Q: How does a small helical protein hold on to a surface where long, positively charged arginines and lysines surround a few nonpolar spots? The target is a DUF3253 domain-containing protein from Alphaproteobacteria.

Target sequence: MAKADTDIRQAILDHLEDTRSVAPREIAQVLAEEEEDWRKYLPRIRIEAVKLHADGLLVFIRKKKVVSPEGLKGVYRFSKPAADE

Starting minibinder, 94 residues: SIRKRRIADRLIDLLYDAVDVMWEHISFNDREAGIDILHAAEDMADPNDVFAHVEGAVENQLQGLINRMKGASDATIAEAESYVQQLREALGQR

Modelled complex:
């Protein structure tokens, strides 16, 4: 087992420190070993991101707008929830 | 300029719409190509860079994605092609 779920969760949180949104690929590429296909992490990243969303620690972004992860398809990014605009 | 930023933002919205309509009909690799086109455009601060990037995607990539769609109705294909045409029209307004 290369990475635990808590490692994936922490990698997401580390990337949310920036004020910009982050693509799932950026996180997957950091998690993957040099010879490992980073794409294998994408489903696990989504699972952990949904948990973080439920905890109020992450929002899903499309077209620069917050969207629900429920039934979400297509292109998205992650961001920190707005504190105070 | 504000006008150029508005056109660039519209191009990004149209790219989302195009990729959305194709999504269930294209391969994983083609989905990744669509994601790359979109995320690169979103990360460009200068509208002129967005224009050049989207123009390249329209010229070289988007029709190929449409042509590789599987299981799509004629209406779905026409919708995808309509978004590509709208991208051309918006680029012409720059």
């Amino acid at each position: 087992m290369a990475k635990a779920d808590t490692d994936i969760r922490q990698a997401i949180l580390d990337h949310l420190e920036d004020t910009r949104s982050v693509a799932p690929r950026e996180i997957a590429q950091v998690l993957a070993e040099e010879e490992e296909d980073w794409r294998k992490y994408l489903p696990r990243i989504r699972i952990e991101a949904v948990k973080l969303h439920a905890d109020g620690l992450l929002v899903f972004i499309r077209k620069k707008k917050v969207v629900s992860p429920e039934g979400l398809k297509g292109v998205y990014r992650f961001s920190k929830p707005a504190a105070d605009e | 300029s504000i006008r150029k930023r508005r056109i660039a933002d519209r191009l990004i919205d149209l790219l989302y719409d195009a990729v959305d309509v194709m999504w269930e009909h294209i391969s994983f690799n083609d989905r990744e190509a669509g994601i790359d086109i979109l995320h690169a455009a979103e990360d460009m601060a200068d509208p002129n860079d967005v224009f050049a990037h989207v123009e390249g995607a329209v010229e070289n990539q988007l029709q190929g994605l449409i042509n590789r769609m599987k299981g799509a109705s004629d209406a779905t294909i026409a919708e995808a092609e309509s978004y590509v045409q709208q991208l051309r029209e918006a680029l012409g307004q720059r």

A: It has to complement both charge and shape while competing with water. All structures and binding outcomes here are computed, not measured. At the start, the binder's D17, D20, E24 and D36 form salt bridges with the target's K63, R62, K73 and R25, respectively, and its E42 and D43 share the target's R77. The binder's Y16, I35, L38 and H39 gather around the target's V75.

Q: What happens when the binder takes Y to Q at position 16 and D to Y at position 20?

A: Predicted affinity falls sharply. In the first helix, Y16 lies against the target's R62, K63 and V75, while D20 pairs with that same arginine. Losing an aromatic face, a charge or both could be responsible, but the variant cannot be placed reliably on the target.

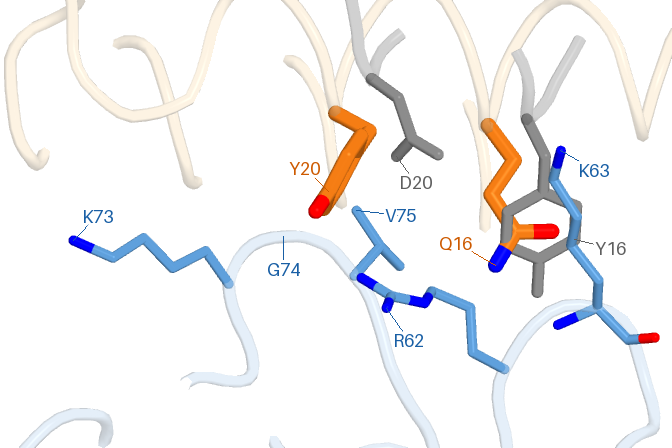
Y to Q at position 16 and D to Y at position 20, with old side chains gray, new ones orange, and target R62, K63, K73, G74 and V75 blue. Dashes in these pictures mark polar contacts in a single prediction; the text follows the consensus of the predictions, so the two can differ.

Q: And F to N at position 28 with D to A at position 36?

A: This pair is expected to hurt. Both sit in the second helix, where F28 has no consistent partner and D36 bridges to the target's R25. The variant's binding position is uncertain, and neither mutation can be blamed alone.

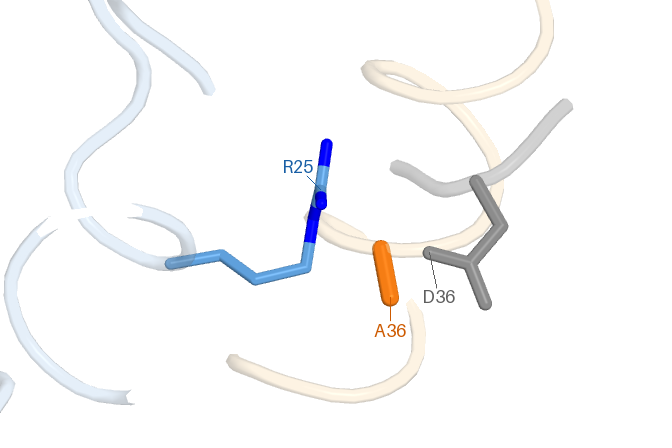
D to A at position 36, beside target R25.

Q: What about D to Y at position 20 with F to E at position 28?

A: The variant is predicted to bind more weakly, so the start remains the best design so far. Tyrosine cannot supply the charge that pairs with the target's R62, a possible cause, though two positions change and no dependable complex emerges.

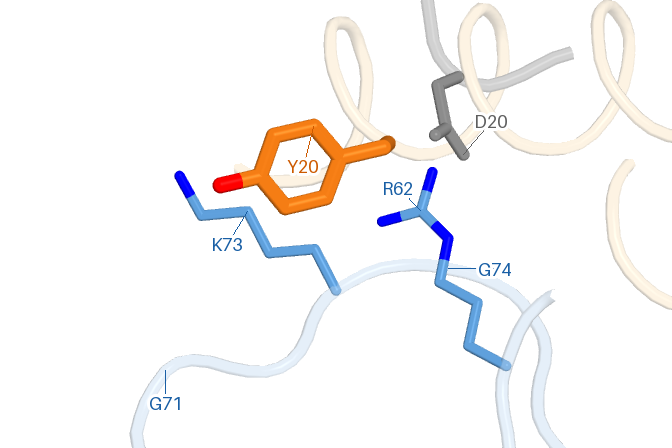
D to Y at position 20, near target R62, G71, K73 and G74.

Q: How does E to I at position 32 fare?

A: Predicted affinity rises greatly, and the mutation is carried forward. On the second helix, glutamate only grazes the target's W38, R39 and L42, whereas isoleucine settles against R39 and L42. A branched hydrocarbon probably suits the leucine and the nonpolar stem of the arginine. The binder's F28 also comes to rest on the target's L42.

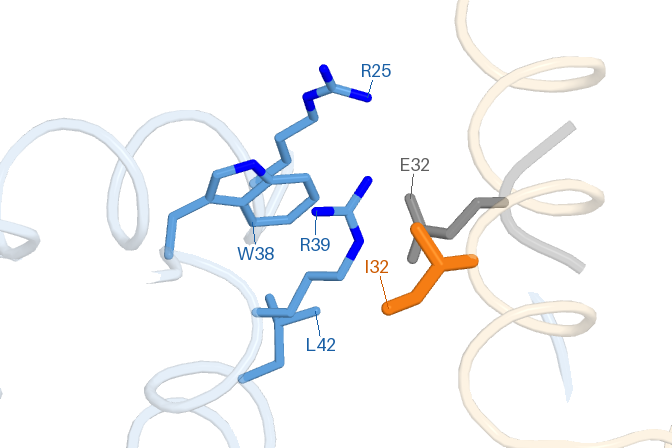
E to I at position 32, with target R25, W38, R39 and L42.

Q: From there, what of W to Q at position 23 with F to N at position 28?

A: Much weaker binding is predicted. W23, in the first helix, covers the target's K73 and G74, and F28 now leans on the target's R39, L42 and P43. Smaller amides likely cannot replace those broad rings, although the variant's placement is too uncertain to show what survives.

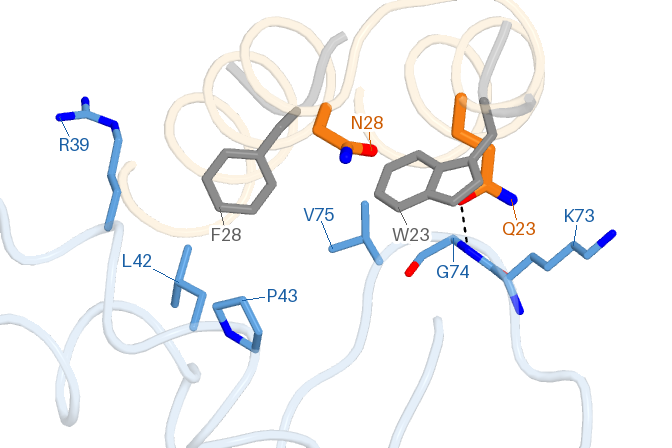
W to Q at position 23 and F to N at position 28, with target R39, L42, P43, K73, G74 and V75.

Q: Suppose a round combines D to N at position 17 and E to D at position 24?

A: Together they are expected to help, and both join I32 in the best design so far. By now residue 17 only brushes the target's K63, as either aspartate or asparagine. Residue 24, in a loop, keeps its packing and salt bridge with the target's K73. The contacts do not explain the gain or show which mutation supplies it.

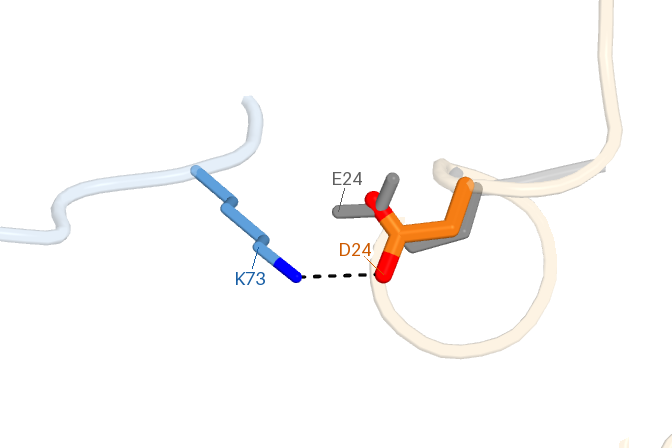
E to D at position 24, beside target K73.

Q: What does D to N at position 24 do?

A: Predicted affinity falls. Asparagine is about the size of aspartate but neutral, and it loses the salt bridge and nearly all contact with the target's K73. That suggests the negative charge is what holds the lysine against this loop.

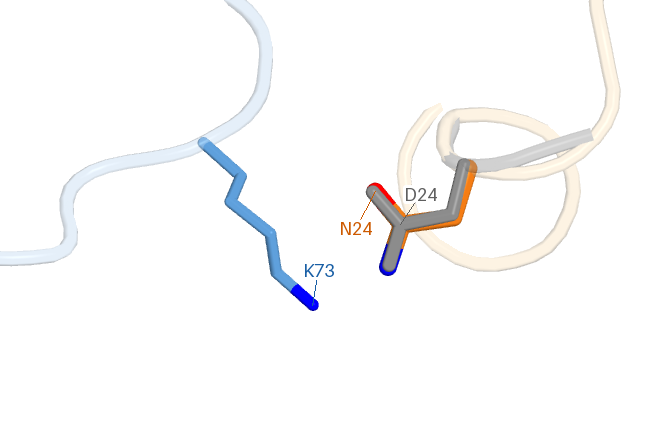
D to N at position 24, beside target K73.

Q: And F to Q at position 28?

A: This is expected to hurt. Phenylalanine rests on the target's R39, L42 and P43, while glutamine merely skims R39 and P43. A flexible, polar side chain seems a poor substitute for a flat, nonpolar ring on this target helix.

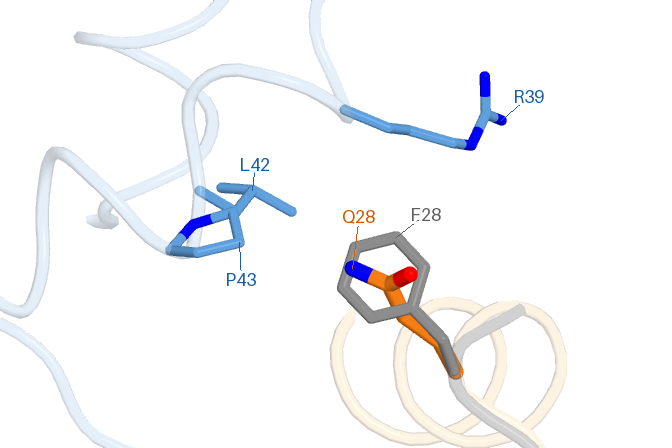
F to Q at position 28, with target R39, L42 and P43.

Q: How about F to Y at position 28?

A: The tyrosine variant is predicted to bind more weakly. It stays against the target's P43 and forms a hydrogen bond to the backbone of the target's R39, but gives up packing with R39 and L42. The new bond apparently does not repay that loss.

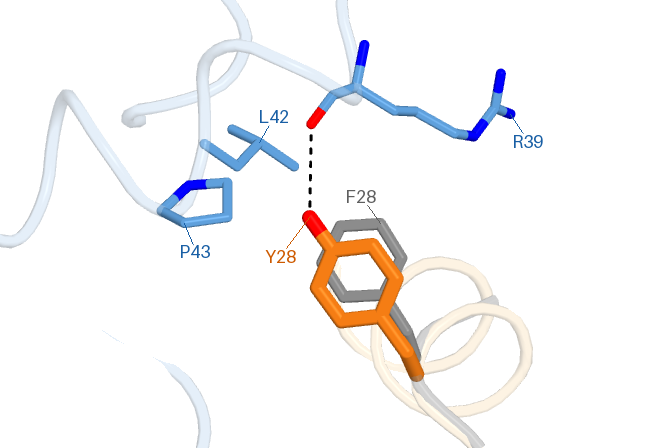
F to Y at position 28, with target R39, L42 and P43.

Q: What comes of N to Q at position 17 with E to D at position 42?

A: Predicted affinity falls steeply. Residue 17 loses its faint contact with the target's K63. In the second helix, residue 42 trades its salt bridge with the target's R77 for a backbone hydrogen bond to the target's K64. Elsewhere, binder D13 pairs with target K63, and binder F28 leaves target P43. The shorter acid may fail to reach the arginine, letting the interface shift, but this round does not isolate it.

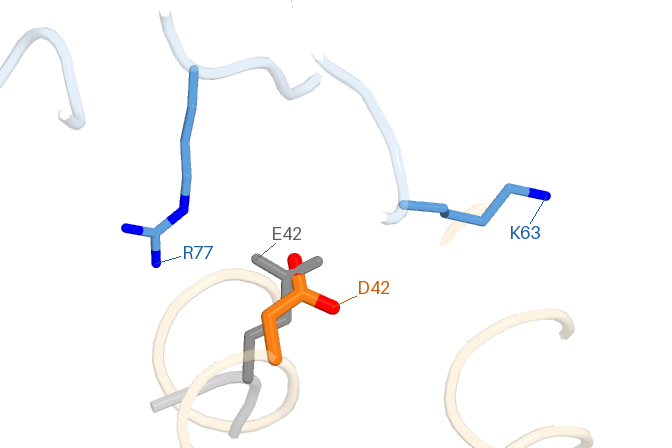
E to D at position 42, with target K63 and R77.

Q: What is the effect of I to W at position 32?

A: It is expected to hurt badly. Tryptophan still meets the target's L42, but lies against the target's P24 instead of R39. Being nonpolar seems insufficient here, as the bulky ring probably cannot sit where isoleucine does.

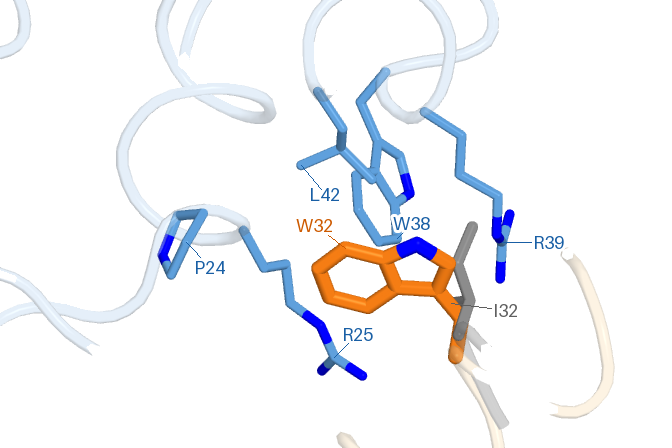
I to W at position 32, with target P24, R25, W38, R39 and L42.

Q: And D to H at position 20 together with D to N at position 36?

A: The design is predicted to bind far more weakly. The mutations remove the acids that pair with the target's R62 and R25, respectively. Lost charge attraction is a plausible reason, but there is no trustworthy bound arrangement to examine, and the two need not share the blame equally.

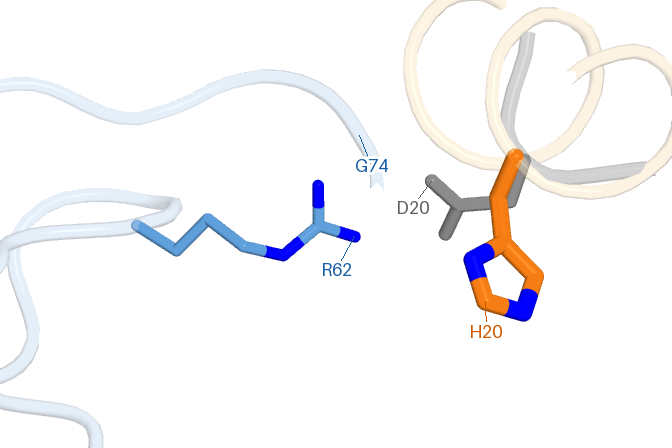
D to H at position 20, with the variant laid onto the earlier design's pose near target R62 and G74.

Q: How does F to H at position 28 turn out?

A: There is a large fall in predicted affinity. Where phenylalanine covers the target's R39, L42 and P43, histidine finds no lasting contact. Its ring is aromatic too, but is probably too small and polar for this patch.

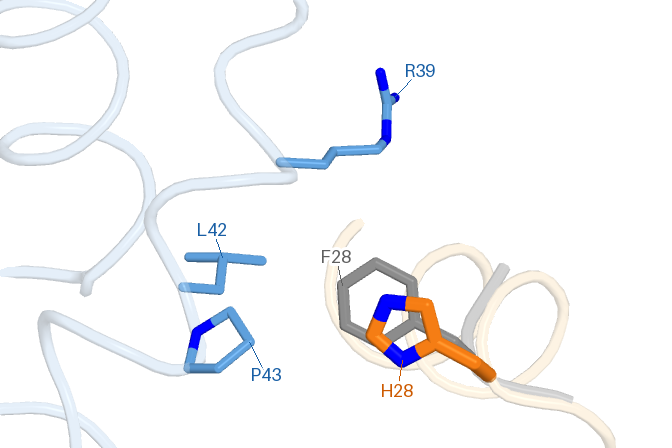
F to H at position 28, with target R39, L42 and P43.

Q: What about D to Q at position 36 by itself?

A: Predicted affinity is essentially unchanged, and D36 stays. Glutamine gives up the salt bridge and makes only glancing contact with the target's R25 and W38. That bridge appears dispensable, which casts suspicion on position 20 in the round that replaces both acids.

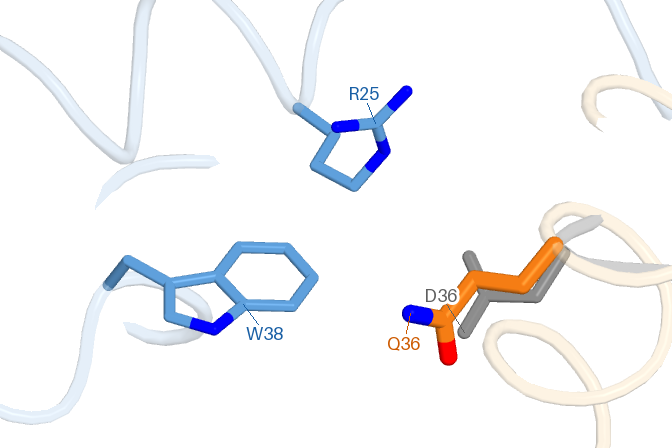
D to Q at position 36, with target R25 and W38.

Q: And F to E at position 28 with D to E at position 49?

A: The combination is expected to hurt a great deal. Glutamate at 28 loses the ring's hold on the target's R39, L42 and P43, while residue 49, in the third helix, has no regular partner before or after. Binder D13 gains a salt bridge to target K63. Given the single mutations at 28, losing phenylalanine is the likelier cause, though the two changes are not separated here.

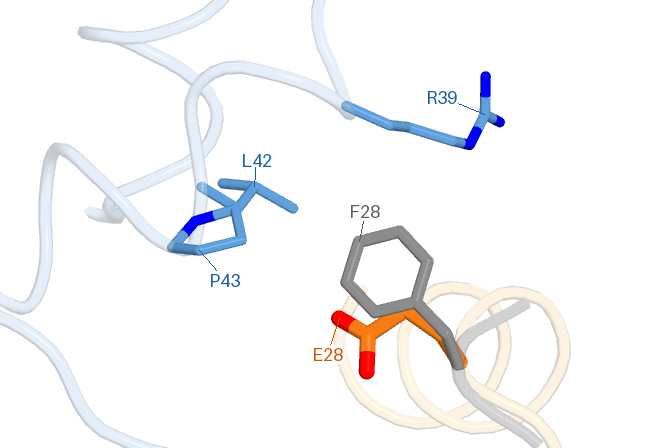
F to E at position 28, with target R39, L42 and P43.

Q: What follows from I to V at position 35 and D to W at position 36?

A: The variant is predicted to bind about as tightly as the best design so far, and neither mutation is kept. In the second helix, valine sits against the target's V75 as isoleucine does, and tryptophan lies along the target's R25 in place of the salt bridge. Both changes may be tolerated, or their effects may cancel.

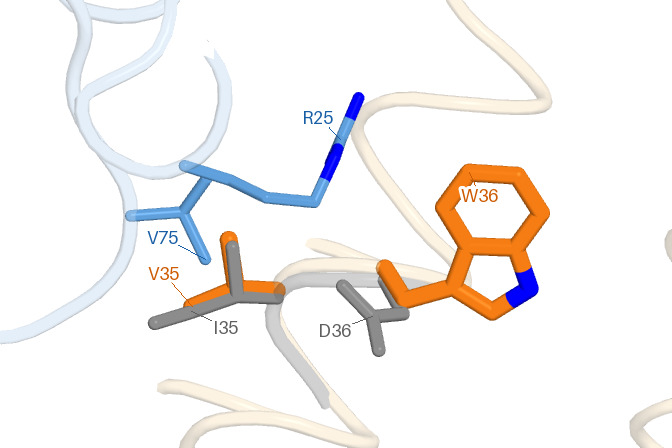
I to V at position 35 and D to W at position 36, with target R25 and V75.

Q: What does I to A at position 35 do?

A: Predicted affinity rises, and the mutation is kept. Alanine still reaches the target's V75, and the binder's I32 adds packing with the target's W38. The smaller side chain may let the helix settle closer, apparently enough to outweigh binder D43 coming near the like-charged target E26.

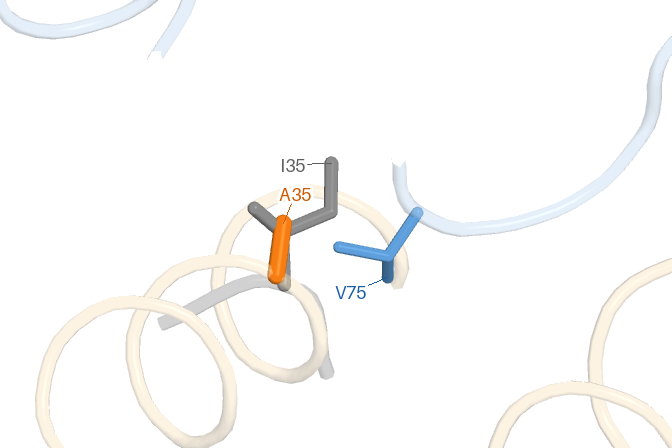
I to A at position 35, beside target V75.

Q: Which design is best overall?

A: It carries D to N at position 17, E to D at position 24, E to I at position 32 and I to A at position 35. It is predicted to bind far more tightly than the start, and its interface is modelled with confidence.

Final sequence: SIRKRRIADRLIDLLYNAVDVMWDHISFNDRIAGADILHAAEDMADPNDVFAHVEGAVENQLQGLINRMKGASDATIAEAESYVQQLREALGQR

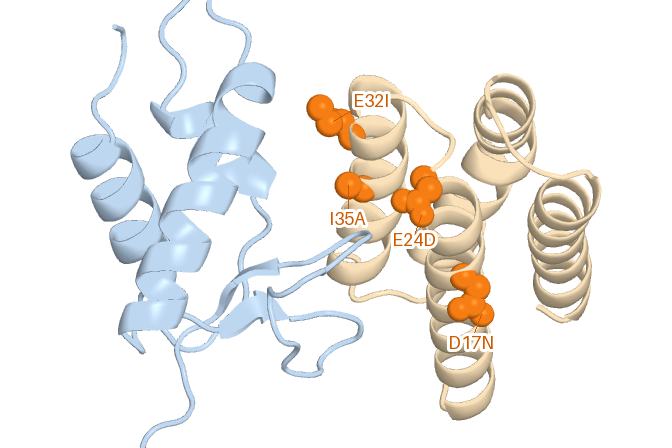
The whole final complex, with the target pale blue, the binder pale orange, and side chains that differ from the start as orange spheres.

Q: So what does this target want from a binder?

A: The predictions favor nonpolar side chains of well-matched size along the binder's second helix: phenylalanine at 28 and isoleucine at 32 for the target's W38, R39, L42 and P43 patch, and a small alanine at 35 against the target's V75. The best design also keeps Y16, L38 and H39 around that valine and W23 on the target's K73 and G74, though none of these four is varied alone.

Around this packing, the predictions favor acids facing the target's positive charges. The evidence is clearest for binder D24 with target K73, and less direct for binder D20 with target R62 and binder E42 with target R77. Position 36 is more forgiving. They argue against polar replacements at 28, even tyrosine, against glutamate or bulky tryptophan at 32, and against neutralizing 24, and they suggest caution about removing the acid at 20 or shortening the one at 42.